Edits to a minibinder against ribosome-binding factor A

The target was ribosome-binding factor A from Bacillota.

Target sequence: MKKNSIKNERINAEVQRALSRIIREEVKDPRIPVMVSVTQCKVAPDLKTCKAYISILGDETARTECHAALKSAAGFIRHGLAGSLNMRITPEITFIMDDSIQYGVEMSQKIDEVMARQNAESAAAGEGTDEQTDAEETGCAE

Starting binder sequence: GFEMKFHLFMMRFRKLMRKVMRKLKLAKKKSKKKRRRIKRRLRRKLRKFRKLYEEFAKEVKEKGGPMMEVLMETVSYHLSYYERQVQ

A model of the two together, with the target as the first chain:
């Protein structure tokens, strides 16, 4: 079982790397934003299917448009995968758009608390100059 | 563990990218002088994060797995994109 887990992890990472490159560099659909990431790939044990989790930094409309773009390009993406992967079978890709699934609610809360502490430390160290820079626009109001 | 450290790094990265995207969008509607000031401040933030990225990427190679390494490559790509935008 350790051996199968390591093989599955390597397969998932290889597909993830190839998908990331293809989506970023080869899919020329403007509905796919610059900040697109393949956060995880789950290749089925029979290698016939793959769930690709996609994250973007955008609103709901941007996510819906990105999802549609990826679905319409699925054949092109799979063809690119076949050329990039050293696998006998190229999985069919199901794109799942979910920026919020990466962490559970409890984990997200814990992370927010740590980030709040870090932000407070940064503000004490003068990171609050970002707010001063925005206020400096009023100083340039001539 | 290291998995938590990796998740915190990624959340910090996403928070920075969201801020950069928002500030650059707003800067398009500002005067040339204010736009330059915004870009200068963002350049400093990106440089600071790039240093953190370089140090953390070494840890990911030592302690992380293949999935984390792929995500770090993606982080570098997005950092480079916005580093060019604030030049």
């Amino acid at each position: 079982m350790k051996k199968n887990s390591i093989k599955n992890e390597r397969i998932n990472a290889e597909v993830q790397r190839a998908l990331s490159r293809i989506i970023r560099e080869e899919v020329k659909d403007p509905r796919i934003p610059v900040m697109v990431s393949v956060t995880q790939c789950k290749v089925a044990p029979d290698l016939k299917t793959c769930k690709a989790y996609i994250s973007i930094l955008g609103d709901e409309t941007a996510r819906t448009e990105c999802h549609a773009a990826l679905k319409s390009a699925a054949g092109f993406i799979r063809h690119g995968l076949a050329g990039s992967l050293n696998m006998r079978i190229t999985p069919e890709i199901t794109f799942i758009m979910d920026d919020s699934i990466q962490y559970g609610v409890e984990m997200s809360q814990k992370i927010d608390e740590v980030m709040a502490r870090q932000n407070a430390e940064s503000a004490a160290a003068g990171e609050g100059t970002d707010e001063q820079t925005d206020a400096e626009e009023t100083g340039c109001a001539e | 563990g290291f998995e938590m450290k990796f998740h915190l790094f990624m959340m910090r990265f996403r928070k920075l990218m969201r801020k950069v995207m928002r500030k650059l969008k707003l800067a398009k509607k500002k005067s040339k002088k204010k736009r330059r000031r915004i870009k200068r401040r963002l350049r400093r933030k990106l440089r600071k994060f790039r240093k953190l990225y370089e140090e953390f990427a070494k840890e990911v190679k030592e302690k992380g797995g293949p999935m984390m390494e792929v995500l770090m490559e993606t982080v570098s790509y997005h950092l480079s994109y916005y580093e060019r935008q604030v030049q």

All structures and binding outcomes described here were predicted by computation rather than measured.

1. The first step was R14→Y/H78→M. In the starting binder, R14 of helix 1 hydrogen-bonded to target S55, while H78 of helix 3 lay against target M35 and hydrogen-bonded to the backbone of V34 and V36. The pair was predicted to be highly unfavorable for binding. The variant could not be placed reliably on the target. Methionine cannot reproduce histidine's hydrogen bonds, a plausible cause, although the two edits were not separated.

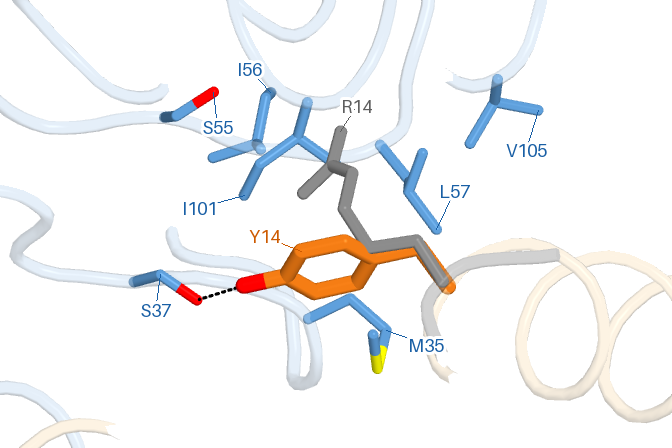
R14→Y near target M35, S55 and L57, with the old side chain gray, the new one orange and the target's residues blue. These views use one predicted model apiece and draw its polar contacts as dashes; a bond that most other predictions lack is treated as absent in the text.

2. R14→Y/L71→E paired the same replacement of the S55-bonding arginine with an edit in helix 3, where L71 rested on target T39. According to the structural model, the pair decreased binding. The binder shifted: Y14 lay against target M35 and I101, E71 only grazed Q16 and T39, and binder H78 lost its bond to the V34 backbone. A new salt bridge from binder K15 to target D112 evidently did not compensate. Since tyrosine 14 still allowed a defined complex here, H78→M probably contributed to the larger loss in step 1.

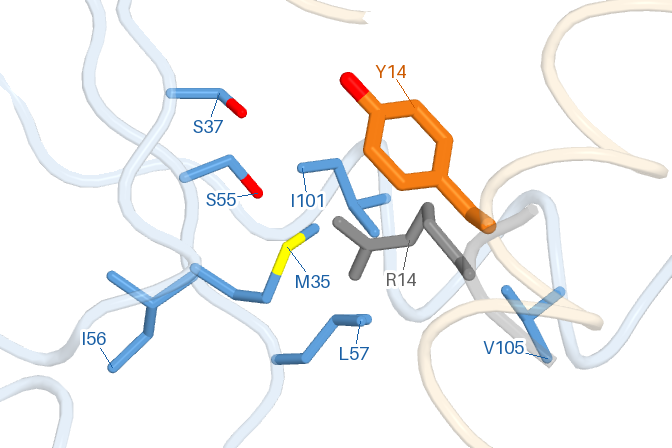
R14→Y among target M35, S55, L57 and I101.

3. R41→Y changed a helix 2 residue that touched T133, in the target's acidic tail. The variant was predicted to be tighter than the starting design and became the running best. Y41 lay against target D134, and binder R14 gained contact with target L57. Removing a positive charge beside acidic residues is not an obvious advantage; perhaps the ring offered the tail a firmer surface than flexible arginine had.

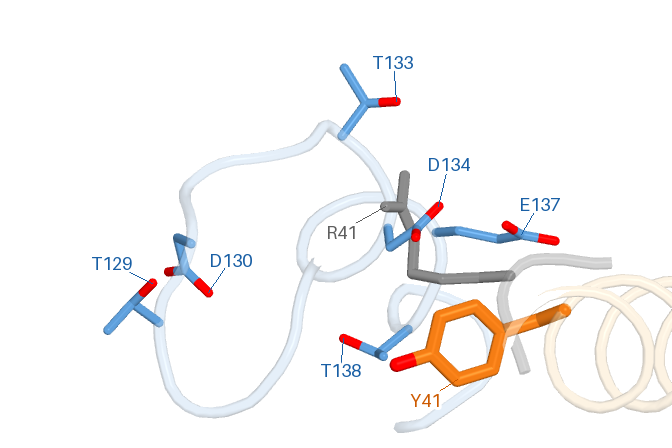
R41→Y beside target D130, T133 and D134.

4. L8→K/Y77→R put positive charges in place of L8, which brushed target M115 from helix 1, and Y77, which lay along target R24 from helix 3. Binding was evaluated computationally, and the pair hurt it severely. No dependable arrangement of the complex emerged. Arginine 77 may have been repelled by R24, whereas an aromatic ring can stack against it, and lysine 8 was arguably ill suited to a nonpolar neighbor.

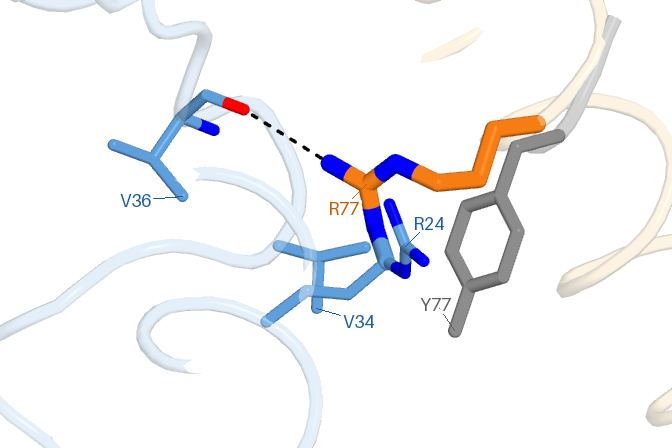
Y77→R near target R24, V34 and V36.

5. K34→I/Y77→L combined an edit at K34, a helix 2 residue with no persistent hold on the target, with another replacement of the tyrosine beside target R24. The prediction classed this mutant as strongly affinity-reducing. Its position on the target was again uncertain. Leucine is uncharged, so repulsion could not explain both results at position 77. Loss of the ring fitted both, although each came with a second edit.

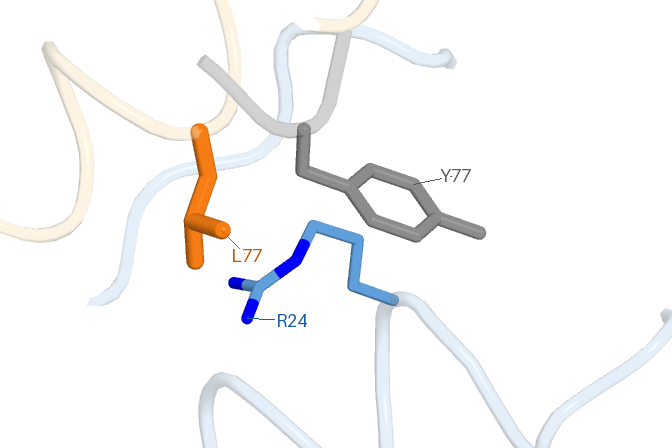
Y77→L beside target R24.

6. R14→A truncated the helix 1 arginine, which in the running best hydrogen-bonded to target S55 and Y103 and lay against L57 and Y103. It seemed from the prediction that this variant bound far less strongly than the running best. It had no well-defined binding position. As a lone edit, it pointed directly to R14, whose long stem and polar tip probably both mattered. Alanine offers neither, and tyrosine had supplied bulk without the S55 bond.

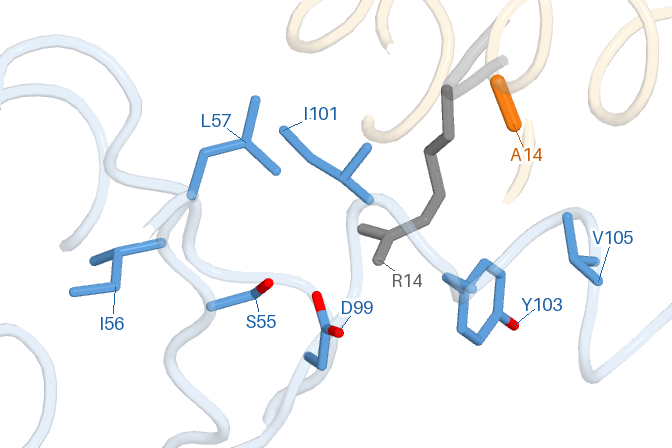
R14→A facing target S55, L57 and Y103.

7. V70→E introduced an acid into helix 3, where valine nestled against target Q16 and R17. The edit was predicted to be very unfavorable for binding. The model could not settle on a complex. Despite the nearby positive charge of R17, this spot probably called for a compact nonpolar group. Glutamate is longer and costly to shield from water, and binder E73 had been paired with R17 from the start.

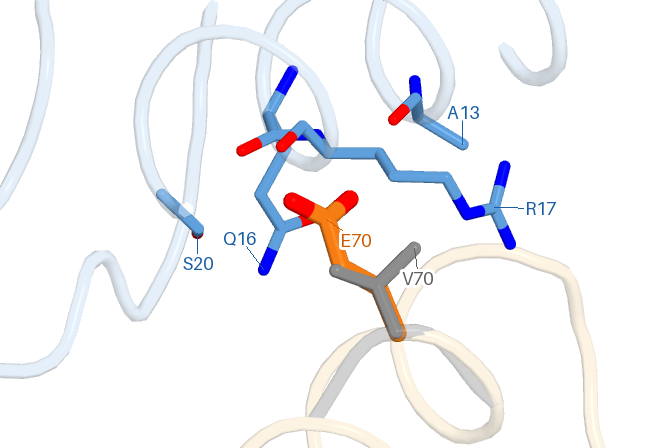
V70→E near target A13, Q16 and R17, with the variant laid onto the earlier design's pose.

8. K23→R/K45→E altered K23 in helix 1, which skimmed target A141, and K45 in helix 2, which formed a salt bridge with target D134. According to the structural model, binding decreased sharply. Neither new residue kept a lasting contact, the binder moved, and its H78 lost the bond to the target's V36 backbone. Reversing a charge that faced the acidic tail seemed the likelier cause, though the conservative K23→R was not tested alone.

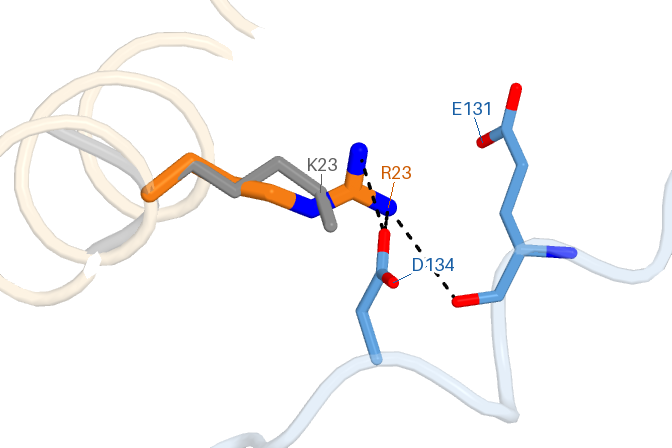
K23→R near target E131 and D134, with the old binder laid onto the new pose.

9. H7→Y/M21→F placed larger aromatic groups in helix 1, where H7 touched target Q102 and Y103, and M21 touched M35 and L57. The variant was predicted to be much looser than the running best. No trustworthy complex was obtained. Either ring might have crowded its site, with phenylalanine less able than methionine to bend around its neighbors, but the responsibility could not be divided.

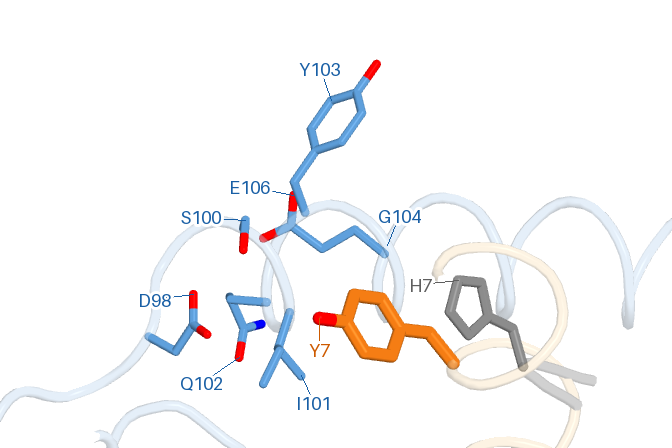
H7→Y near target I101, Q102 and Y103.

10. M67→Q/Y82→F changed both ends of helix 3, where M67 touched target Q40 and Y82 touched target M35. In the computed evaluation the pair helped binding, and both edits joined R41→Y in the running best. Q67 hydrogen-bonded to target E9 and the C41 backbone while fitting against N12, A13, Q16 and Q40. F82 retained the M35 contact. As the binder resettled, its H7 reached target I111 and its V70 reached A13, while H78 released the V36 backbone. An amide plausibly suited the polar surroundings of position 67, though F82 may have shared in the gain.

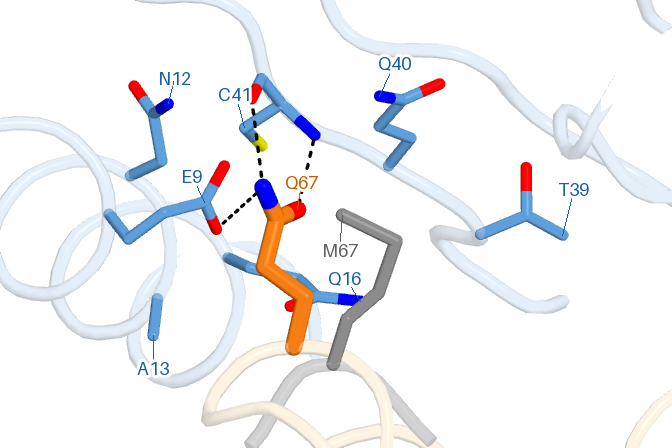
M67→Q among target E9, N12, Q16, Q40 and C41.

11. M11→V/Y81→K shortened M11, which met target M115 from helix 1, and replaced Y81, which covered target V34 from helix 3. The predicted classification was affinity-reducing. In a displaced complex, V11 met target G104 and V105 instead, and K81 hardly reached V34. Binder L8, P66 and H78 also lost their links to target M115, A13 and V34, respectively. Both edits probably gave up useful nonpolar surface.

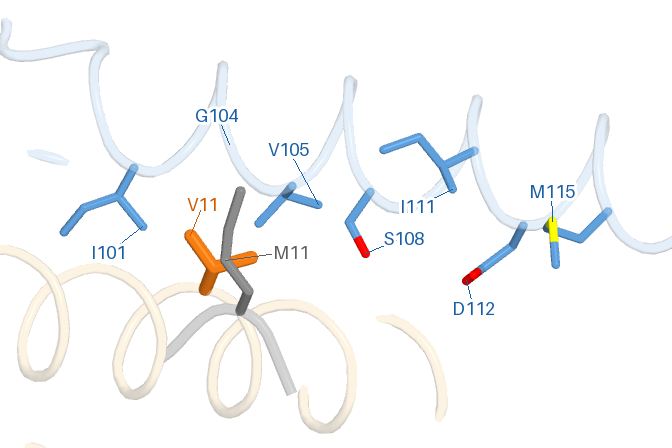
M11→V near target G104, V105 and M115.

12. Q67→L replaced the helix 3 glutamine that hydrogen-bonded to target E9 and the C41 backbone. The variant appeared, by prediction, to bind far more weakly than the running best. It could not be positioned with any certainty. Leucine cannot make those bonds, but methionine had been tolerated here without them, so leucine's branched shape probably also fitted poorly among target N12, A13, Q16 and Q40.

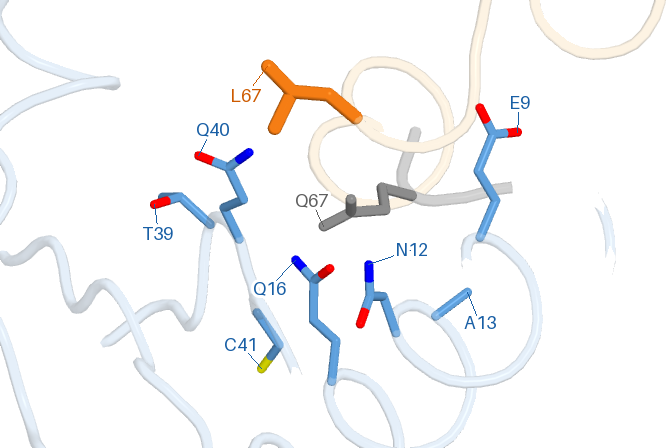
Q67→L among target E9, N12, Q16, Q40 and C41.

13. M4→R put a charge near the start of helix 1, where methionine lay against target M107 and K110. The edit was predicted to be roughly neutral for binding and was not kept. R4 formed a salt bridge with target D112, but the binder shifted, parting its H7 from target I111 and its L8 from M115. The ionic gain and the lost packing may have canceled.

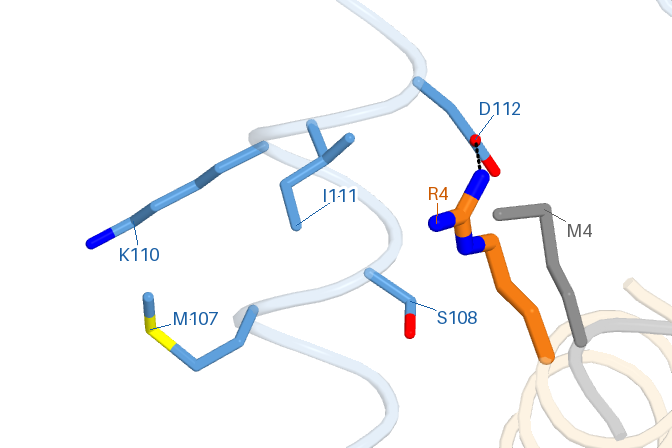
M4→R near target M107, K110 and D112.

14. L26→F enlarged a helix 1 residue that had no regular contact with the target. According to the structural model, binding was essentially unaffected, and the edit was set aside. F26 likewise stayed out of the interface, which probably explained the tolerance. Elsewhere, binder H78 regained its bond to the target's V36 backbone and binder L8 lost touch with M115.

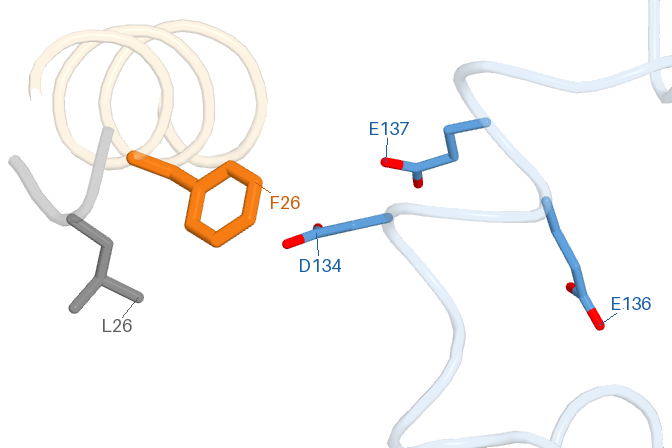
L26→F with target D134, E136 and E137.

15. R18→L/T74→D changed R18 in helix 1, which leaned on target L57, and T74 in helix 3, which lightly touched target S20, R24, V36 and S37. The prediction flagged the pair as probably looser than the running best. D74 made a salt bridge with R24 and a hydrogen bond to S37, and binder K15 bonded to target S108 and D112. However, the binder moved: L18 met target Q109 instead of L57, and the H7–I111 and L8–M115 contacts from binder to target disappeared. The new polar bonds apparently did not repay the disturbed packing of helix 1.

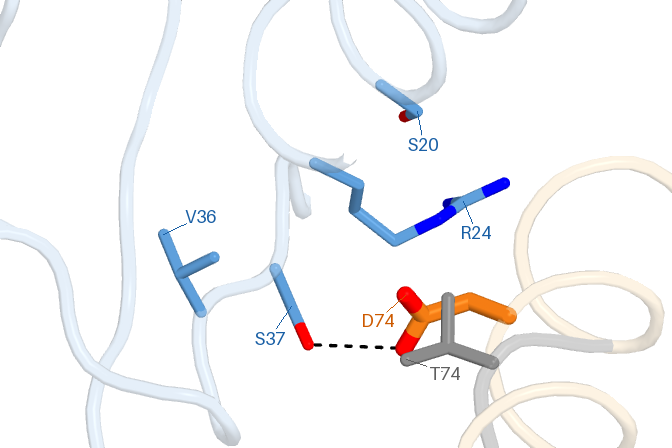
T74→D among target S20, R24, V36 and S37.

16. R12→A removed a long helix 1 side chain that only glanced off target M115. When binding was computed, the edit neither helped nor hurt appreciably, and the running best stood. A12 made no consistent contact, and a shift separated binder H7 from target I111 and binder M21 from M35. Unlike R14, this arginine seemed dispensable, presumably because it sat at the margin.

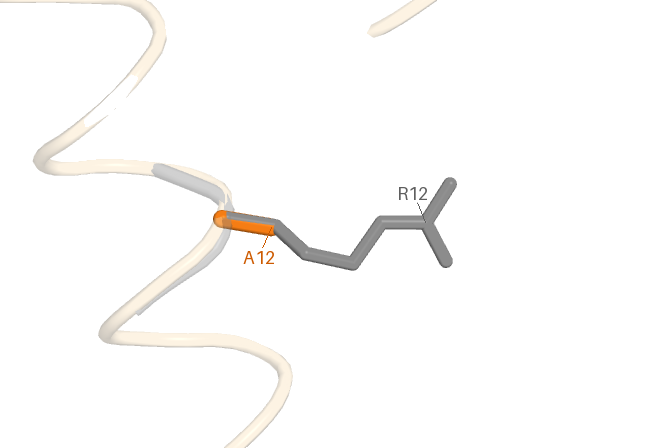
R12→A, with the old binder laid onto the new pose and no target residue close enough to be drawn.

17. K48→R exchanged one basic residue for another at a helix 2 position with no stable target partner. The mutant was classed as affinity-neutral in the prediction and was not carried forward. R48 found no partner either. With a shift of the binder, its Q67 gained a backbone hydrogen bond with target Q16, while its M21 left target M35. Preserving charge away from the interface probably changed little.

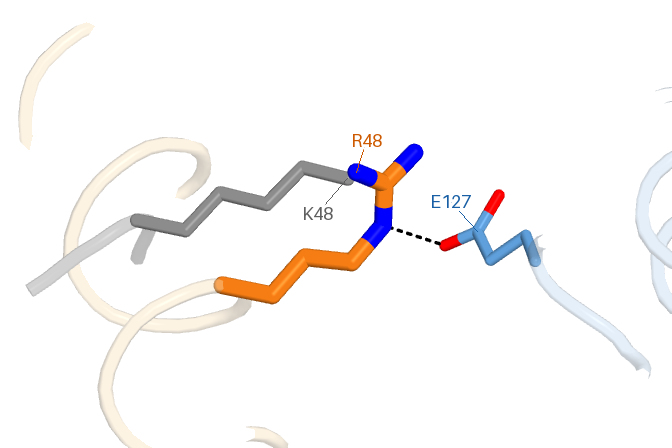
K48→R with target E127.

18. M21→K placed a charge in helix 1, where methionine pressed against target M35. The variant seemed, as modelled, to bind less strongly than the running best. K21 left M35 and only skirted L57. The repositioned binder gained contacts from L8 to target I111 and from Y41 to D134, but its H7 lost I111. Lysine has about the reach of methionine, so its charged tip was the likely mismatch with this nonpolar patch.

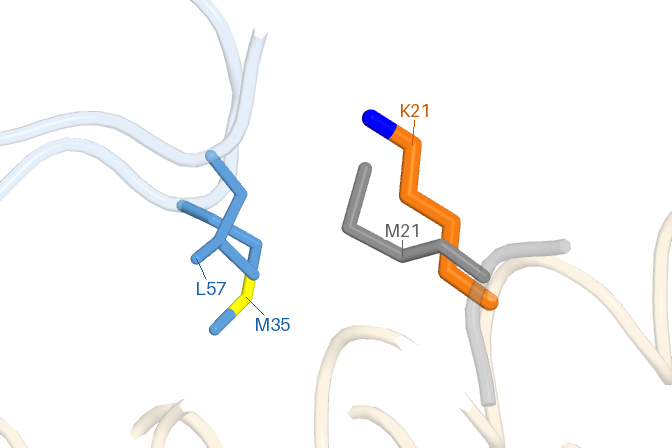
M21→K near target M35 and L57.

The best design overall was that of step 10, carrying R41→Y/M67→Q/Y82→F, and it was predicted to bind far better than the start, with a confidently modelled interface.

Final binder sequence: GFEMKFHLFMMRFRKLMRKVMRKLKLAKKKSKKKRRRIKRYLRRKLRKFRKLYEEFAKEVKEKGGPQMEVLMETVSYHLSYFERQVQ

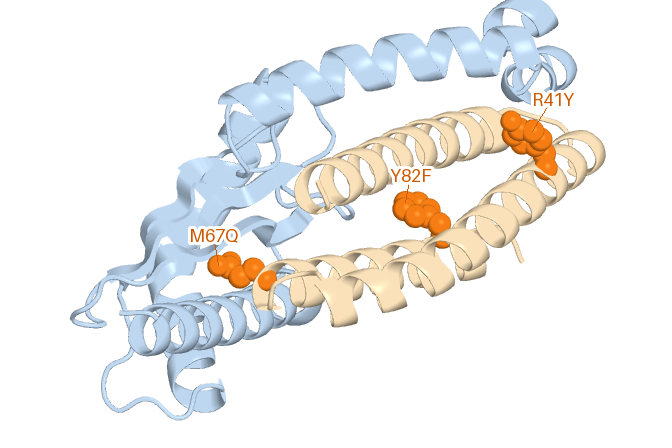
The whole final complex, with the target pale blue, the binder pale orange and the side chains that differ from the start as orange spheres.

The predictions favored a binder that gripped this target mainly with helices 1 and 3. The clearest preferences, from single edits, were for arginine at binder position 14 to reach target S55 and L57, glutamine at 67 to bond with E9 and the C41 backbone, compact valine at 70 against A13, Q16 and R17, and nonpolar methionine at 21 against M35. In helix 2, tyrosine at 41 was preferred to arginine beside the acidic tail.

Paired edits suggested, less firmly, keeping histidine at binder position 78 for the target's V34 backbone, aromatic rings at 77 and 81 for R24 and V34, and a positive charge at 45 for the tail. They also supported nonpolar residues at 8 and 11 for M115 and at 71 for T39, and phenylalanine at 82 for M35. Binder positions 4, 12, 26 and 48 tolerated the edits tried. The predictions disfavored truncating R14, putting leucine at 67, introducing charges at 21 or 70, and acquiring salt bridges at the expense of established packing.